Antibody substitutions against the chi subunit of DNA polymerase III

The surface covered by the starting antibody Fv, on the chi subunit of Caldithrix abyssi DNA polymerase III, comprised a helix, the strands beside it and nearby loops, with aromatic and aliphatic side chains lying among charged ones. All structures and binding outcomes here came from computational prediction and scoring of the complexes, and none was measured.

Target: MQKIIFIELPVARKEQYVTDITESLFALNKSIHIFAQKNNLVALDRLLWVRKPDSFLPHAIFQESDQENPDLLEPILLIDRPVRLTADVLILHDPLPVDQIGSYEIIIDFAELYDQNRLKDSRQRYKVFRDSGRFDLSFEKLGSFLKLIKAS

Starting Fv: VH: QVQLVQSGAEVKKPGASVKLSCKASGFTFDTGYASWVRQAPGQGLEWMGEINTDFDKINYAQKFQGRVTITADTSTSTAYMELSSLRSEDTAVYYCARESAQKNVPEGNENAVVFSSWGQGTLVTVSS VL: DIQMTQSPSSLSASVGDKVTITCHASQGISNNLAWYQQKPGKAPKPLIYAASILLSGVPSRFSGGGSGADYTLTISSLQPEDFATYYCQQLYSPPYTFGQGTKVEIK

This is the structural model for those sequences.
Amino acid sequence: MQKIIFIELPVARKEQYVTDITESLFALNKSIHIFAQKNNLVALDRLLWVRKPDSFLPHAIFQESDQENPDLLEPILLIDRPVRLTADVLILHDPLPVDQIGSYEIIIDFAELYDQNRLKDSRQRYKVFRDSGRFDLSFEKLGSFLKLIKAS
Amino acid sequence: QVQLVQSGAEVKKPGASVKLSCKASGFTFDTGYASWVRQAPGQGLEWMGEINTDFDKINYAQKFQGRVTITADTSTSTAYMELSSLRSEDTAVYYCARESAQKNVPEGNENAVVFSSWGQGTLVTVSS
Amino acid sequence: DIQMTQSPSSLSASVGDKVTITCHASQGISNNLAWYQQKPGKAPKPLIYAASILLSGVPSRFSGGGSGADYTLTISSLQPEDFATYYCQQLYSPPYTFGQGTKVEIK
């Protein structure tokens, strides 16, 4: 079964946390897709370029022409829609409906403590994923999750 | 605000088990965690464990691992704590508490959570 | 587990005194710290979250400070209702440990 990990975010710095998680997973030799709405993709792309002055995360924004040359894709791909390409990990910066989630080993979603409407929506997404019967679900506090992947 | 009402006092013999309840009323949005905290007479506060029923997550303090079981019934908004193999050292007031997230956190702070609502406490006395 | 050590364990003070209580964590906790007031026979009452932010309705004579592993609670001018036991708690990672408490008594 595919794994979905919900990560609890304690403060409103989601883009920074998404890039930190991406860096940690890349250090474990994982390929990563980051799904976000178009305006959030721009913010994420900027952060991935500037986040650490002495470190580089090879990434690109998905273009439709990339499906014609899949072997040339960067290990980190920013996507604004479901794609037929695959990676080890999908990070849902923004939500996707359960029927649009592709074949990933691990899917990462979030529970945002600082926004009651987003927290409520994440509870509903968790329930939908659980009731689908397709996923092995877990829930981790941010600090616990970061410790876990850094120890790997 | 959320009011937490706990079950009544219990007297138990060593080796028995106790199961306490904590019912929430007057709902407000919070992080979804219910915690159990105990306080022996004249002593400090000791965190025992927590449950988040929305995300099916349970954490126990290592000291109580294997003796404590925390459950919840979302249909009745009630959390439960069961402590087995009771000893005289388990004589304490047992509190339930719910954590709340605060919205306005300055840049640089990583957590805006506090145990905002506490039950009235339940005295458990373990005597031979 | 993150251990929390409060100092002092107790103190005697008069109304109007400035009181400072310290809390030391066995590692950095990134301001994930709360302070509670507890009176005899009552549940703890939250005062401060995120190390320095007062909960609504908490008098302005209470303040919190510190960072990293070392934190303080200050009462600028002690009032009769402030004689109680005070606890810090880390909320950085489970188990969410408390300090041992500081009893503030009338001199």

H: and L: mark the binder's heavy and light chains, each numbered sequentially, and target residues have no prefix. At the outset, H:F55 in CDR-H2 lay against F6, A111, L119, S122, R123, Y126 and F139. Around it, H:D54, H:D56 and H:K57 formed salt bridges with R123, R130 and E140, respectively. Each step was made from, and compared with, the best design so far, called the baseline.

1. H:F29I, H:Y33W, H:F55T and H:N109S together gave a large predicted loss. The variant could not be placed reliably on the target. Previously H:F29 had rested on Q116, H:Y33 had met F139 and hydrogen-bonded to E8, and H:N109 had grazed V11 and R13. Threonine probably could not fill the hydrophobic site of H:F55, though the other substitutions may have contributed.

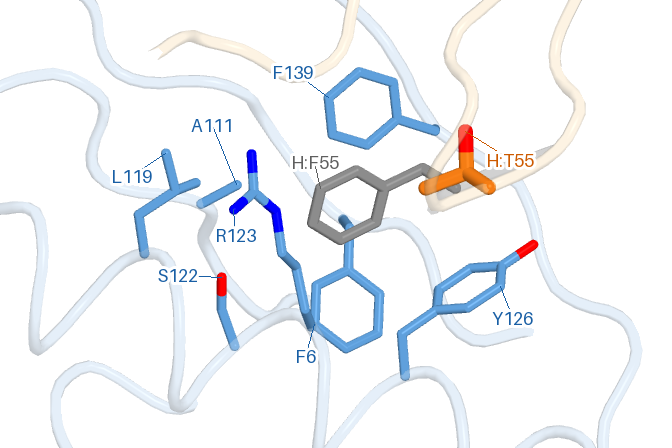
H:F55T on the earlier pose among F6, A111, L119, S122, R123, Y126 and F139, with the old side chain gray, the new one orange and target residues blue. Throughout, dashed lines are the polar contacts of just the one model drawn; the discussion ignores those that don't recur across predictions.

2. Pairing H:Q102P with H:V114A in CDR-H3 also produced a large predicted loss. Neither original residue had held a steady contact, and no dependable pose emerged. Proline restricts the backbone and removes its amide hydrogen, so a distorted loop was one possible cause.

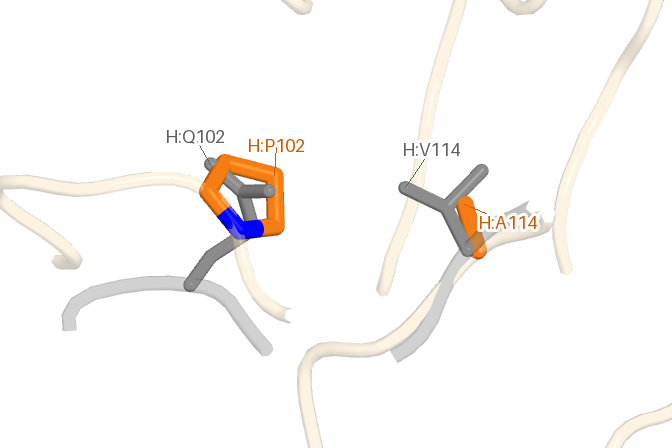
H:Q102P and H:V114A on the earlier pose, with no target residue near enough to draw.

3. H:V114A with H:F115Q brought a predicted gain and became the baseline. The pose shifted, and H:A114 packed against L113 and made a backbone-to-backbone hydrogen bond with P10, where valine had made no lasting contact. H:115 had no steady partner before or after. H:V105 left V11, and L:Y96 lost its hydrogen bond to K141. The smaller alanine may have let the backbone approach, and its presence here pointed to proline as the likelier problem in step 2.

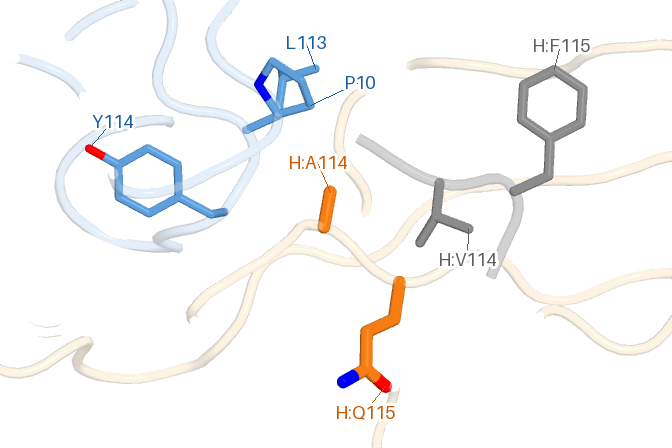
H:V114A and H:F115Q near P10, L113 and Y114, with the old binder laid onto the new pose.

4. L:S93D in CDR-L3 yielded a predicted gain and was kept. Serine had simply rested against G143. Aspartate preserved that contact, hydrogen-bonded to the S144 backbone, and packed against K147 in a salt bridge. A carboxylate plausibly suited this stretch of helix, which offered both a backbone amide and a positive charge.

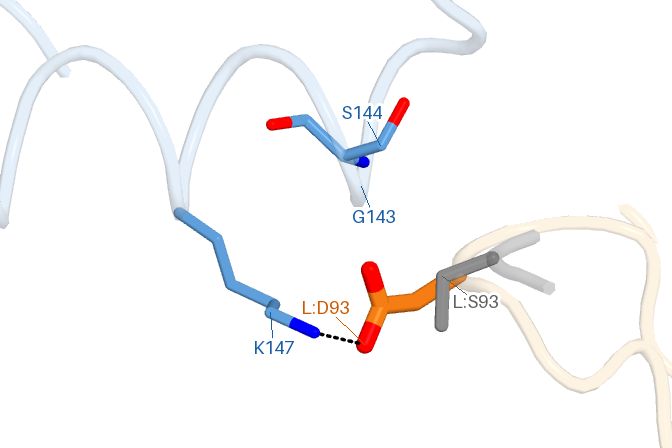
L:S93D beside G143, S144 and K147.

5. Combining H:F29Y, H:N52D, H:N109D and L:N32S led to a large predicted loss. In the baseline, H:F29 had contacted Q116, H:N52 had lain against F139, H:N109 had brushed A12, and L:N32 had hydrogen-bonded to Y17. The variant's placement was too uncertain to show which change mattered.

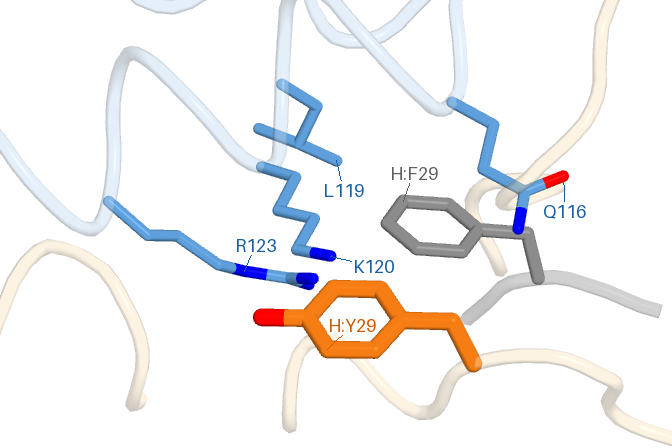
H:F29Y on the earlier pose, near Q116, L119, K120 and R123.

6. H:T28I, H:D54G, L:I53P and L:Y92F resulted in a large predicted loss. Glycine gave up the R123 salt bridge, proline the packing on V11 and R13, and H:I28 a faint touch on Q116. L:Y92 had packed against L142 and G143 and bonded to the G143 backbone, whereas phenylalanine only skimmed S144. The Fv shifted, breaking the backbone bonds from H:Q102 to Y114 and Q116. New salt bridges, H:D30 to R123 and H:E99 to K141, apparently did not compensate.

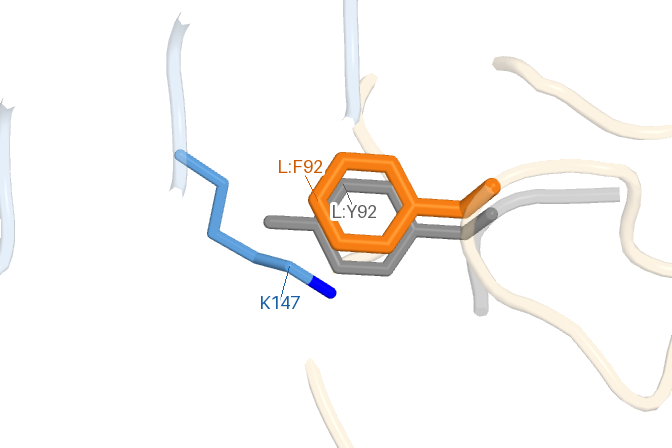
L:Y92F near K147, with the old binder laid onto the new pose.

7. L:I53V in CDR-L2 left predicted binding about the same and was not adopted. Valine, a carbon shorter, only just reached V11 and R13, suggesting that isoleucine's closer packing there had been worth little.

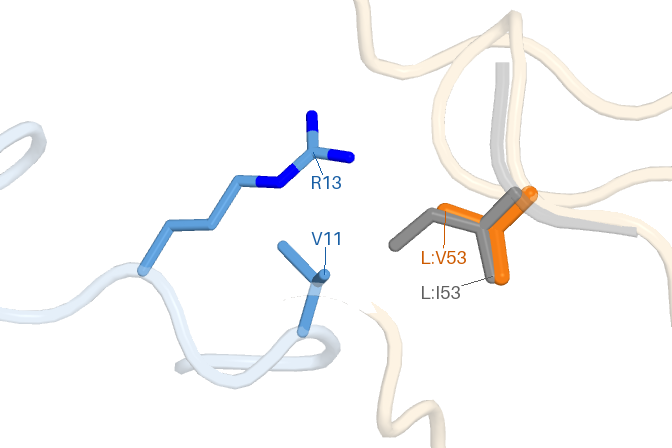
L:I53V beside V11 and R13.

8. H:N109D, H:S116V, L:S52D and L:I53V made a predicted gain, and all were carried forward. L:D52 turned serine's glancing contact with R13 into a salt bridge. H:109 still grazed A12, H:116 still lacked a steady partner, and L:V53 loosened its packing as before. The new charge pair was the most plausible cause, although it was not tested alone.

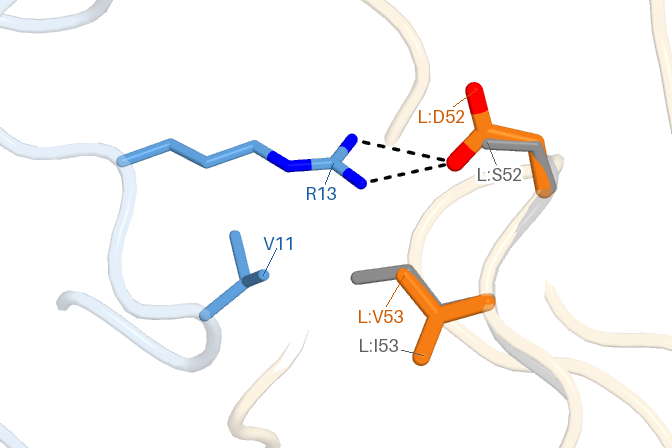
L:I53V and L:S52D beside V11 and R13.

9. With H:T53S in CDR-H2, the prediction was essentially unchanged, and the baseline stood. Neither residue engaged the target steadily. Elsewhere, H:T31 picked up L113 and L:Y49 picked up P10, while H:K103 left Q116.

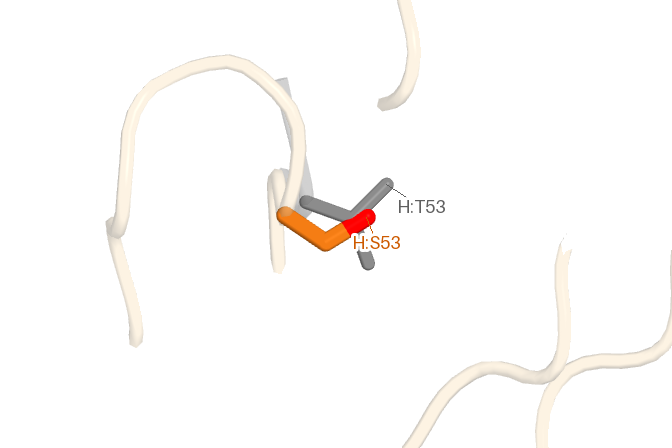
H:T53S, with no target residue close enough to show.

10. L:L91S, L:D93E, L:P94F and L:Y96R in CDR-L3 were neutral in the prediction and were not retained. L:91 stayed marginal to K141. L:E93 lay against G143 and S144 without aspartate's K147 salt bridge, and L:R96 kept the K141 packing but brought like charges together. These probable costs may have been offset by a hydrogen bond from the L:F94 backbone to S144, which proline had only brushed, and by added CDR-H1 contacts with E8, L113 and Q116.

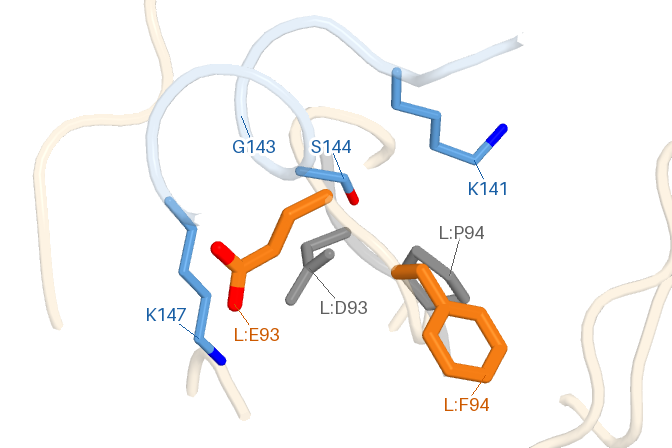
L:D93E and L:P94F near K141, G143, S144 and K147.

11. L:L91V alone made no appreciable predicted difference, so leucine stayed. Both side chains sat at the edge of contact with K141, consistent with a position that contributed little directly.

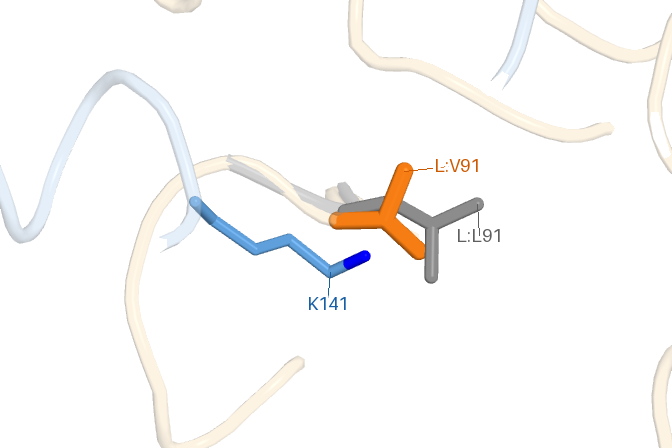
L:L91V next to K141.

12. H:N52D in CDR-H2 caused a large predicted loss. Aspartate formed a salt bridge with R123 in place of asparagine's packing against F139. The pose moved, the H:D30 backbone lost its hydrogen bond to R123, and H:F55 came away from A111. Another acid near H:D54 and H:D56 may have pulled the loop out of register. This substitution could also have accounted for step 5.

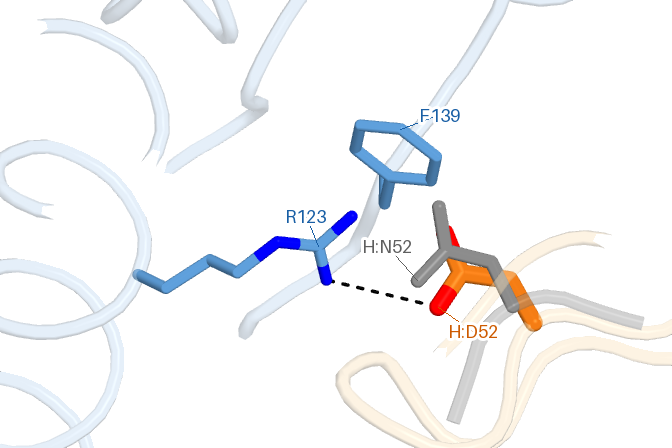
H:N52D with R123 and F139.

13. H:D30T, H:Q102G, L:L91F and L:Y92W amounted to a predicted loss. H:T30 lost the backbone bond to R123, and H:G102 kept its bond to Q116 but not to Y114. L:F91 remained peripheral to K141, while L:W92 reached L146 but gave up the G143 backbone bond. The L:N32 bond to Y17 also disappeared. Extra packing, including H:F29 against Q116 and L119, seemed a poor exchange for these hydrogen bonds, though no single substitution could be blamed.

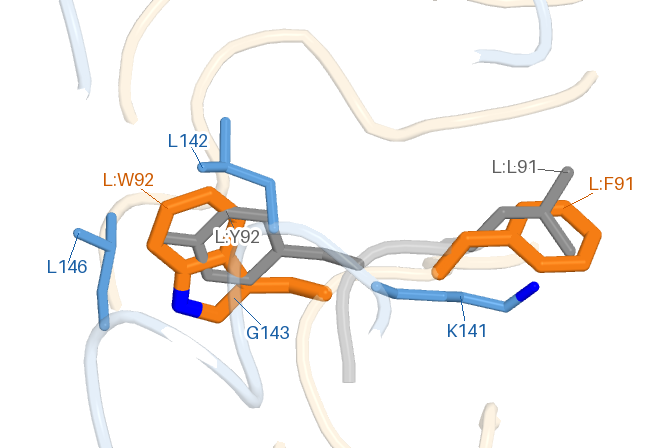
L:Y92W and L:L91F near K141, L142, G143 and L146.

14. L:V53F came out as a predicted loss. Phenylalanine restored close packing against V11 and R13, but R13 lost its hydrogen bonds to H:N111 and the H:E110 backbone, and L:Y92 traded L142 for L146. Since isoleucine and valine had been interchangeable, the bulkier ring may have disturbed how R13 met CDR-H3.

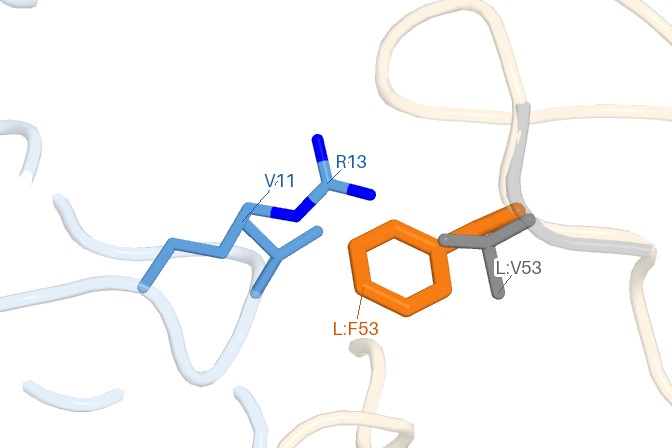
L:V53F beside V11 and R13.

15. For H:A101G in CDR-H3, predicted binding held level, and alanine was retained. Packing against D115 and Q116 gave way to a backbone hydrogen bond with Q116, apparently an even trade.

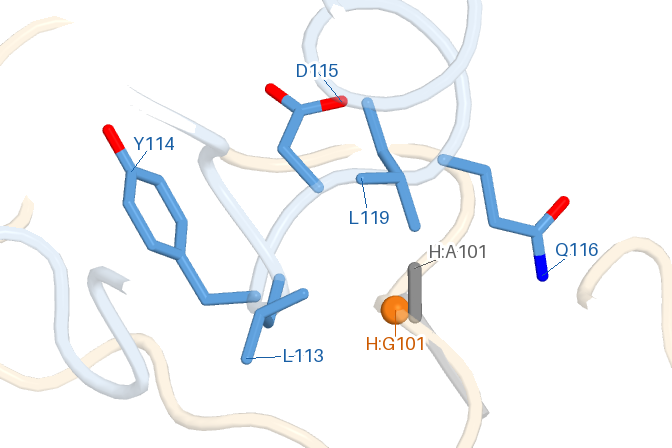
H:A101G near L113, Y114, D115, Q116 and L119.

16. H:A101W with H:Q102K ended in a predicted loss. Tryptophan added L113 to alanine's contacts, but H:K102 no longer bonded to the Y114 and Q116 backbones. H:K103 also left Q116, and H:V105 left Y114 and D115. Either the bulky ring or the new charge could have displaced this part of CDR-H3.

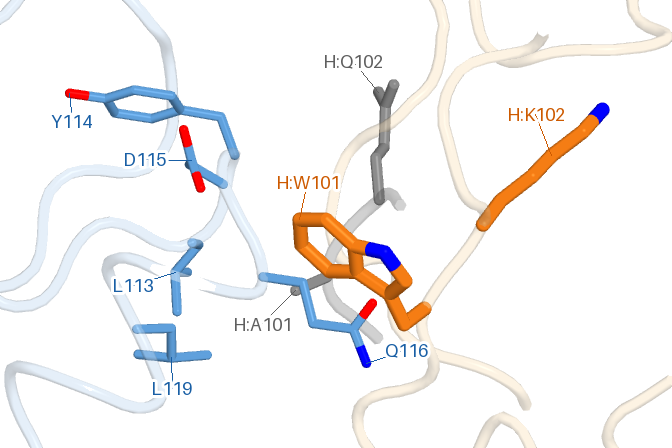
H:A101W and H:Q102K near L113, Y114, D115, Q116 and L119.

The best design was the baseline from step 8, a large predicted gain over the start with a confidently modelled interface. It carried H:N109D, H:V114A, H:F115Q, H:S116V, L:S52D, L:I53V and L:S93D.

Final Fv: VH: QVQLVQSGAEVKKPGASVKLSCKASGFTFDTGYASWVRQAPGQGLEWMGEINTDFDKINYAQKFQGRVTITADTSTSTAYMELSSLRSEDTAVYYCARESAQKNVPEGDENAVAQVSWGQGTLVTVSS VL: DIQMTQSPSSLSASVGDKVTITCHASQGISNNLAWYQQKPGKAPKPLIYAADVLLSGVPSRFSGGGSGADYTLTISSLQPEDFATYYCQQLYDPPYTFGQGTKVEIK

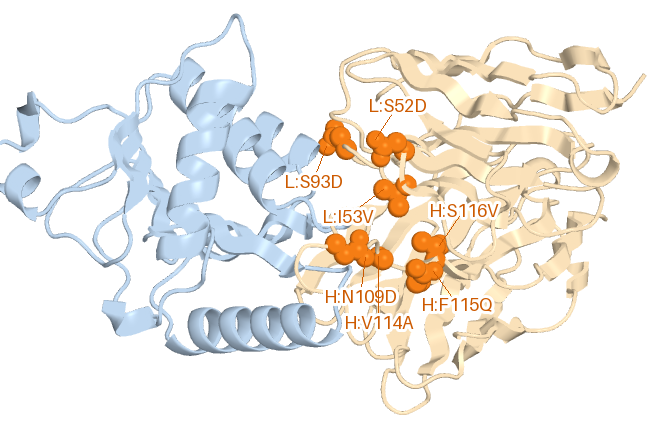
The final complex, with the target pale blue, the binder pale orange and side chains that differ from the start as orange spheres.

Against this target, the predictions favored an aromatic residue at H:55, seated among A111, L119, Y126 and F139. It was flanked by acids at H:54 and H:56 for R123 and R130, and by lysine at H:57 for E140. That arrangement was inferred mostly from contacts, whereas the preference for neutral asparagine over aspartate at H:52 was shown by a single substitution. On the light chain, they favored aspartate at L:93 facing K147 and, less certainly, at L:52 facing R13.

They also favored designs that preserved backbone hydrogen bonds from H:Q102 to Y114 and Q116, H:A114 to P10, and L:Y92 to G143. Small residues suited H:101, valine or isoleucine suited L:53, and H:53 and L:91 tolerated conservative changes. The clearest things to avoid were aspartate at H:52 and phenylalanine at L:53, while replacements of H:D54, H:F55, H:Q102 or L:Y92 accompanied predicted losses but were tried only in combination. An added salt bridge or larger ring tended not to improve predicted binding when established hydrogen bonds were lost with it.